The binder covered a mixed surface on a CpXC domain-containing protein from Bacteroidota: a helical patch rich in methionine and tyrosine, together with nearby strand and loop residues.

Target sequence: MSKRLEAKITCPSCGNQFDFTLYRTIWGEYPENRELVMSNKINVATCPRCNKQTKLPFPFMYTNAERQFAVWWEPEFDAQIGKDSEGYVQMMGPGNYLAAAPRIKDWNEFKQTIIKFESGELKAKPAVISQDE

Starting binder, an 85-residue miniprotein: VNVFTRVEGGKLYLELYDEESGLYYEVPLNLDGSNVDEFVSILASKIKEFEDPDEVFFKAMLKMKKVLKKRIYNRVLMKLERIFV

Predicted complex (target, then binder):
Amino acid sequence: MSKRLEAKITCPSCGNQFDFTLYRTIWGEYPENRELVMSNKINVATCPRCNKQTKLPFPFMYTNAERQFAVWWEPEFDAQIGKDSEGYVQMMGPGNYLAAAPRIKDWNEFKQTIIKFESGELKAKPAVISQDE
Amino acid sequence: VNVFTRVEGGKLYLELYDEESGLYYEVPLNLDGSNVDEFVSILASKIKEFEDPDEVFFKAMLKMKKVLKKRIYNRVLMKLERIFV
Repeated sequence: MSKRLEAKITCPSCGNQFDFTLYRTIWGEYPENRELVMSNKINVATCPRCNKQTKLPFPFMYTNAERQFAVWWEPEFDAQIGKDSEGYVQMMGPGNYLAAAPRIKDWNEFKQTIIKFESGELKAKPAVISQDE
Repeated sequence: VNVFTRVEGGKLYLELYDEESGLYYEVPLNLDGSNVDEFVSILASKIKEFEDPDEVFFKAMLKMKKVLKKRIYNRVLMKLERIFV
């Protein structure tokens, strides 16, 4: 369903190192996935030693293929997002929703952007690389 | 990884080759799209066996885009997107 990545996490409280499976992409047309995001639970790791919960600053893409929109949460710059977007343009053309996904730093703005796409207030914009130019 | 396409007898053969391990796969797609579901299932399974499945997926799509009719390409892409994206 959603794309996951394995990561090793060092607990900032006790130093314990443990494995965690991150979302890199989450498919928002499924209500459970949307709720995971809207309830602020996505990519929150609980340390098995001390139970400290850590919100991981790992970028991920929220997608909705049914509504044809995507949004990146990018709390810290991630050059791979630009490379992924170039790949989406090459595979799908410049008008595709994955390449047009806005990159949002602020978590609350990210969630509000999803809501704006769902309401139709925002529409996906194509990537600039166009064969028609 | 190396990705090739070969067209023969109404079929596209997508070839995946890893020089390091010697892994080789050849997955046939009927050009009329009659076996898209089977092709996607087999191809997705094989791509996951490679060290960098995302790279293989990307290369495979670009090679197929050059050969397949747009409608067949889009059907394949739609199904694989739900697996690799």

The binder's second and third helices faced target Gly87, Gln90, Met91, Met92 and Leu98, with further contacts reaching Lys3, Thr25, Trp27 and Glu29. All structures and binding changes here were computed predictions, not measurements. Each variant was compared with its parent, the best design up to that point.

## Glu81 and Ile83

The first variant was Glu81→Leu + Ile83→Val, in the binder's third helix. Glu81 had rested against target Met92 and Leu98 and hydrogen-bonded to Tyr97, while Ile83 grazed Trp27. The pair was predicted to be favorable and became the parent. Leu81 kept only the Met92 contact, and Val83 had no steady partner. Removing a charge beside nonpolar residues may have helped, but neither mutation was tested alone.

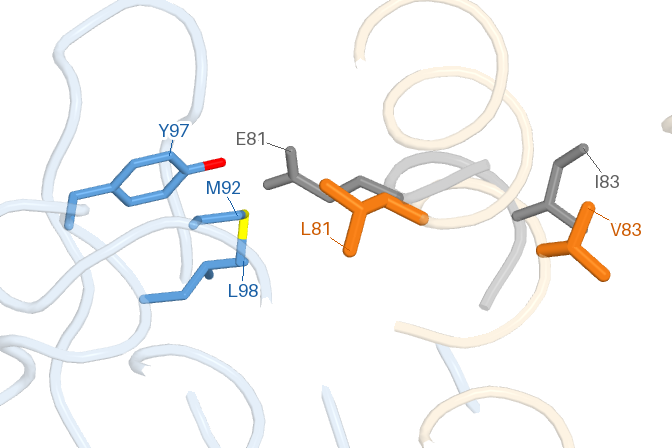
Glu81→Leu + Ile83→Val, with old side chains in gray, new ones in orange, and target Met92, Tyr97 and Leu98 in blue. These views use one predicted model apiece and draw its polar contacts as dashes; a bond that most other predictions lack is treated as absent in the text.

## Phe84

Phe84→Asp replaced a ring near the binder's end that only brushed target Lys3. Predicted binding was much weaker, and the variant had no reliable placement on the target. So slight a contact did not explain the loss; the ring may have supported the binder's own fold.

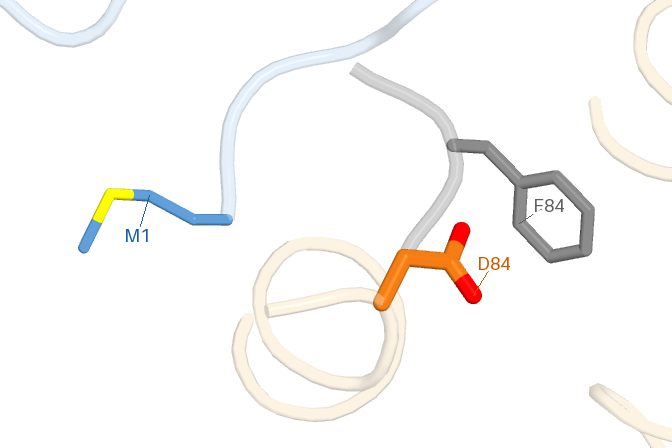
Phe84→Asp, laid onto the parent's pose, near target Met1.

## Arg82

Arg82→Ser shortened a third-helix residue that lay against target Trp27 and formed a salt bridge with Glu29. The mutation loosened modelled binding. Ser82 still touched Trp27 and made a backbone hydrogen bond with target Met1, which apparently could not make up for the lost charge pair.

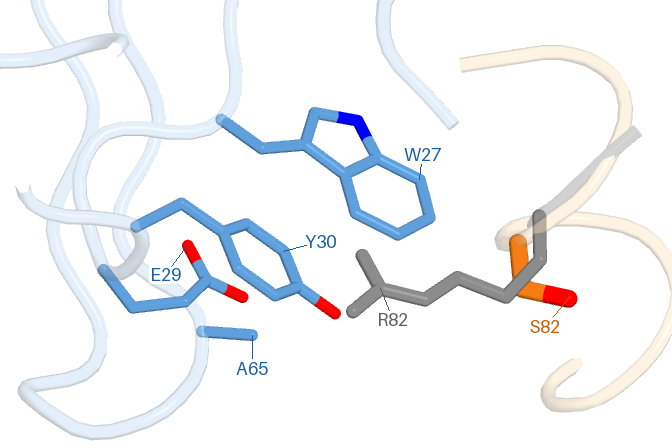
Arg82→Ser beside target Trp27, Glu29, Tyr30 and Ala65.

## Leu62

Leu62→Phe enlarged a second-helix side chain that sat against target Gln90 and Met91. The complex was predicted to be less stable. Phe62 kept both partners and also reached Gly87, so the contacts offered no clear explanation. A rigid ring may have fitted less comfortably than leucine.

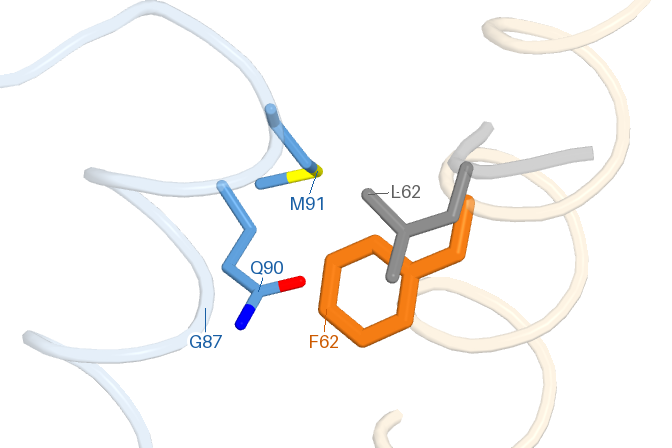
Leu62→Phe beside target Gly87, Gln90 and Met91.

## Phe58 and Tyr73

Phe58→His + Tyr73→Leu changed both binder helices. Phe58 had covered target Gly87 and Met91, and Tyr73 had hydrogen-bonded to the Met91 backbone. This variant was predicted to bind far worse. His58 touched only Met91, and Leu73 made no lasting contact. The more polar ring, the missing hydrogen bond or both could have been responsible.

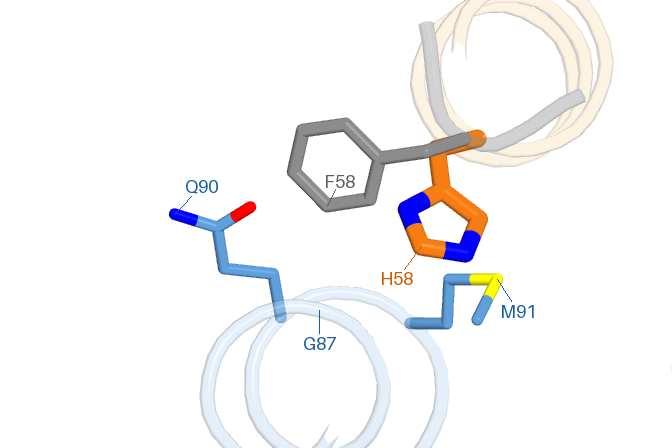
Phe58→His beside target Gly87, Gln90 and Met91.

## Phe57 and Phe58

Phe57→Leu + Phe58→Tyr altered neighboring rings that both touched target Met91, with Phe58 also meeting Gly87. Predicted affinity fell. The new residues kept those partners, but binder Leu62 lost Gln90 and Met91, and binder Asp54 came close to the like-charged target Asp84. This suggested a shifted second helix, though neither mutation could be singled out.

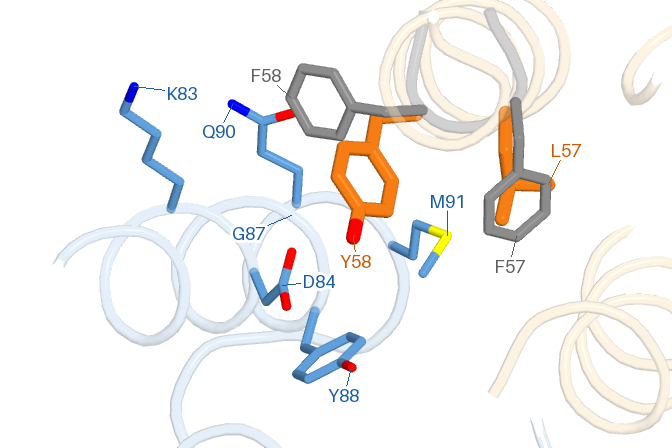
Phe57→Leu + Phe58→Tyr near target Asp84, Gly87, Gln90 and Met91.

## Leu62 again

Leu62→Arg put a charge where leucine had met target Gln90 and Met91. The computed effect was unfavorable. Arg62 left Met91 and only skimmed Gln90. Together with the phenylalanine result, this suggested that the site preferred a compact nonpolar side chain.

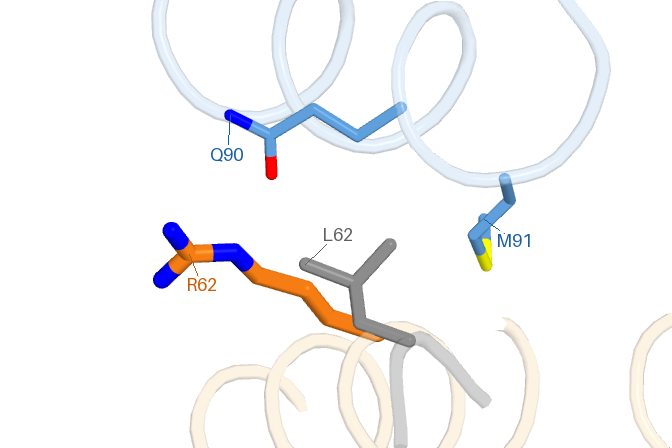
Leu62→Arg beside target Gln90 and Met91.

## Met61 and Met78

In Met61→Leu + Met78→Asn, the first methionine had leaned on target Met91, while the second had no steady target contact. Binding was predicted to be much weaker. Leu61 still met Met91 and Asn78 stayed clear of the target, but binder Leu81 lost target Met92. Either mutation might have disturbed how the binder's helices packed together.

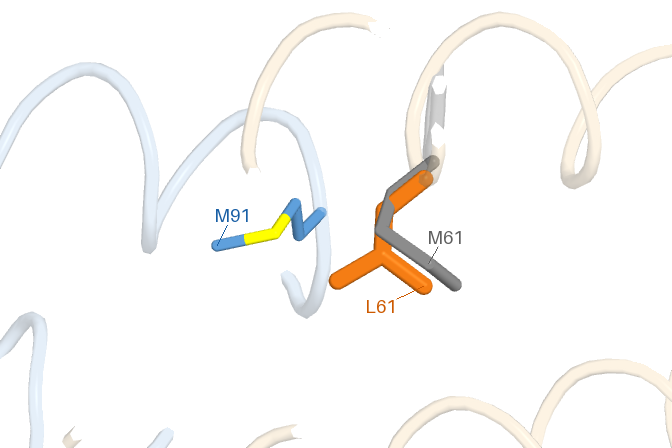
Met61→Leu beside target Met91.

## Lys65 and Phe84

Lys65→Tyr + Phe84→Glu removed a second-helix hydrogen bond to the backbone of target Gln90, along with the ring that brushed Lys3. The mutations sharply loosened predicted binding and left the docking uncertain. An acid at binder position 84 had already been damaging alone, so the cost of Tyr65 remained unknown.

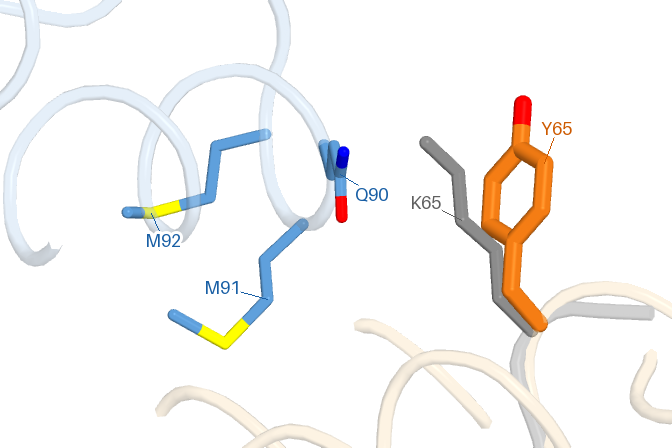
Lys65→Tyr, laid onto the parent's pose, near target Gln90, Met91 and Met92.

## Phe57

Phe57→Met exchanged a ring lying against target Met91 for a flexible chain. The modelled complex was far less stable. Met57 still touched Met91, so the contacts did not account for the drop. Aromatic rings pair well with methionine sulfur, and both variants lacking this ring fared worse, suggesting that its shape mattered.

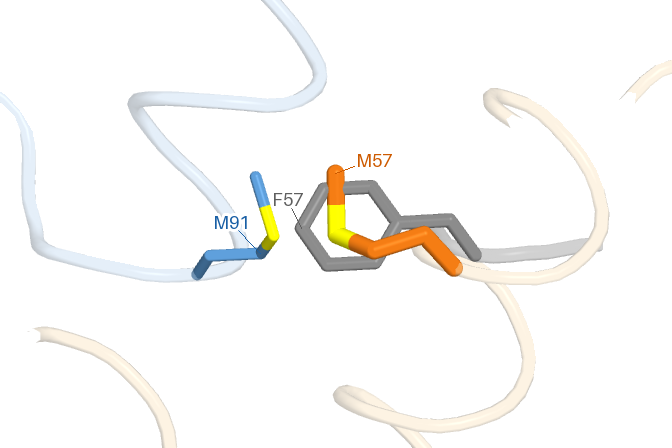
Phe57→Met beside target Met91.

## Phe58

Phe58→Met made the same exchange one position along, over target Gly87 and Met91. This variant was predicted to bind about as well, and the parent was retained. Met58 kept both contacts, suggesting that this position did not need a ring.

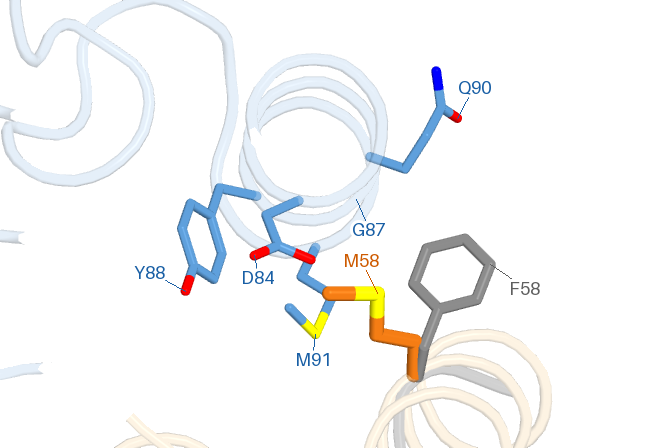
Phe58→Met near target Gly87, Tyr88, Gln90 and Met91.

## Phe58 again

Phe58→Leu placed a branched aliphatic group at the same contact with target Gly87 and Met91. Predicted affinity rose, and the mutation was carried forward. Leu58 kept both partners and may have fitted the shallow surface at the glycine better than a ring or a flexible chain. Binder Leu77 also gained Met91, but it had done so in several poorer variants too.

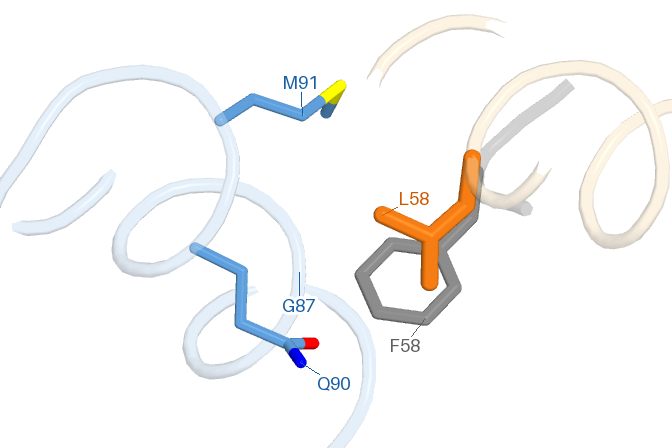
Phe58→Leu beside target Gly87, Gln90 and Met91.

## Asp54 and Leu58

Asp54→Glu + Leu58→Glu lengthened the binder's salt-bridge partner for target Lys3 and put a charge over Gly87 and Met91. The combination was computed to be unfavorable. Glu54 lost the salt bridge, and Glu58 only grazed Gly87, Gln90 and Met91. Binder Arg82 gained a hydrogen bond to target Thr63, and binder Val85 moved its backbone hydrogen bond from Thr25 to Trp27. The lost charge pair and the looser nonpolar packing were both plausible causes.

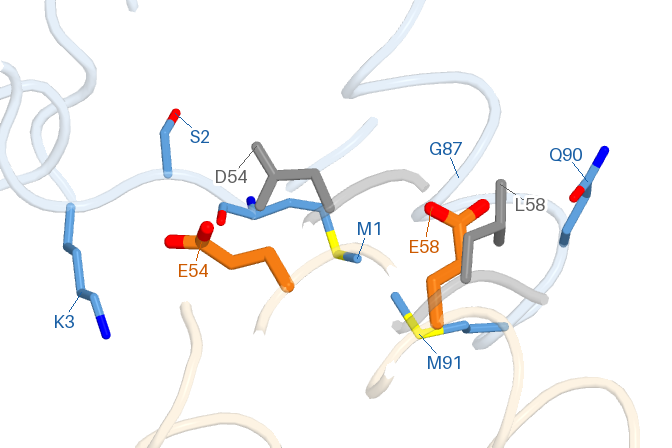
Asp54→Glu + Leu58→Glu near target Lys3, Gly87, Gln90 and Met91.

## Leu77

Leu77→Trp enlarged a third-helix residue that rested on target Met91 and Met92. Predicted binding was stronger, and this variant became the parent. Trp77 kept both methionines and extended to target Tyr88 and Leu98. Binder Tyr73 also gained target Met92, and binder Val85 gained Leu98. The broad indole probably filled nonpolar space that leucine had left open.

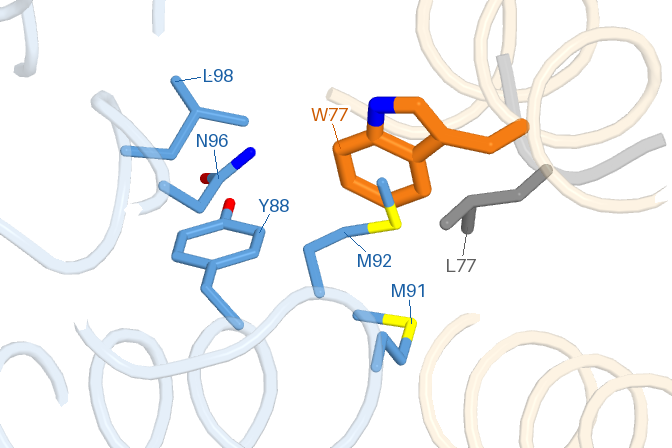
Leu77→Trp among target Tyr88, Met91, Met92, Asn96 and Leu98.

## Leu62 and Arg82

Leu62→Glu + Arg82→Gln changed the leucine against target Gln90 and Met91 and the arginine that engaged Trp27 and Glu29. The pair greatly loosened computed binding, and no dependable pose emerged. Each position had already suffered from single mutations, so both may have contributed.

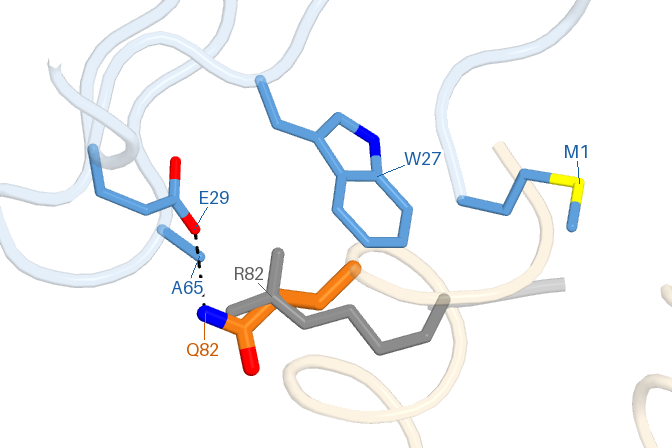
Arg82→Gln near target Met1, Trp27, Glu29 and Ala65.

## Lys65 and Tyr73

Lys65→Gln + Tyr73→Glu replaced two hydrogen-bond donors. Lys65 had reached the backbone of target Gln90 and Met91, while Tyr73 bonded to the Met91 backbone and touched Met92. The complex was predicted to be far less stable, with no trustworthy binding geometry. Exposed backbone carbonyls near a helix end generally suit donors and repel acids, which could explain the loss, though the two mutations were not separated.

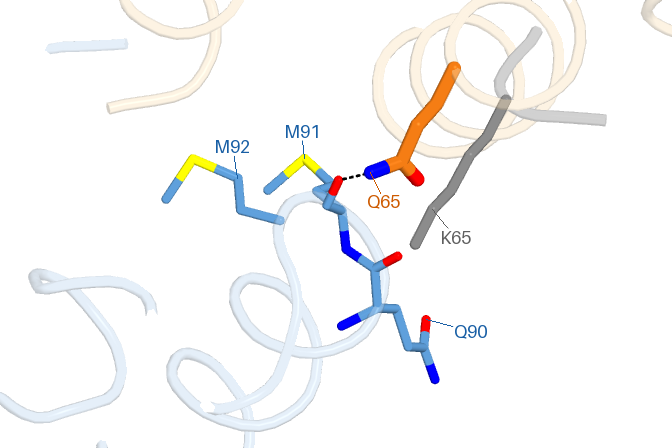
Lys65→Gln near target Gln90, Met91 and Met92.

## What the predictions favored

The best design carried Phe58→Leu + Leu77→Trp + Glu81→Leu + Ile83→Val. It was predicted to bind far better than the start, with a confidently modelled interface.

Final binder: VNVFTRVEGGKLYLELYDEESGLYYEVPLNLDGSNVDEFVSILASKIKEFEDPDEVFLKAMLKMKKVLKKRIYNRVWMKLLRVFV

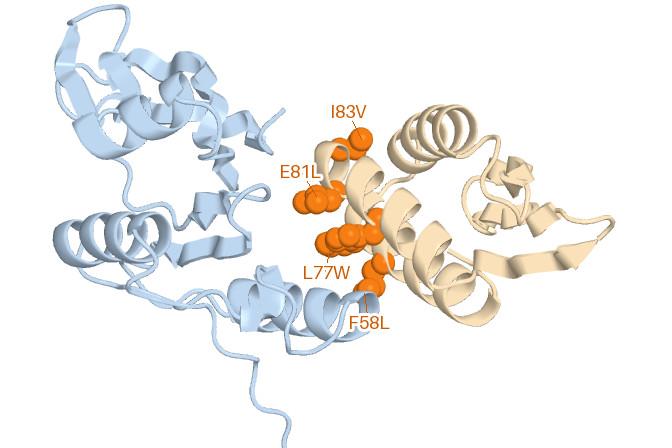
The final complex, with the target pale blue, the binder pale orange and the changed side chains as orange spheres.

The predictions favored a nonpolar enclosure around target Met91. On the binder, that meant an aromatic ring at 57, leucines at 58 and 62, and tryptophan at 77 spanning target Tyr88, Met91, Met92 and Leu98. Met61 belonged to this enclosure too, although it was never changed alone.

Polar contacts bordered that core. Binder Arg82 paired with target Glu29 beside Trp27, and was the best supported. Binder Lys65 and Tyr73 bonded to the target backbone at Gln90 and Met91, and binder Asp54 paired with target Lys3; evidence for keeping these came only from double mutations. Binder Val85, never varied, met target Thr25, Tyr88 and Leu98.

The predictions argued against charge or extra bulk at binder position 62, methionine at 57, losing the arginine at 82, and an acid at 84. Less directly, they also disfavored polar side chains at 58.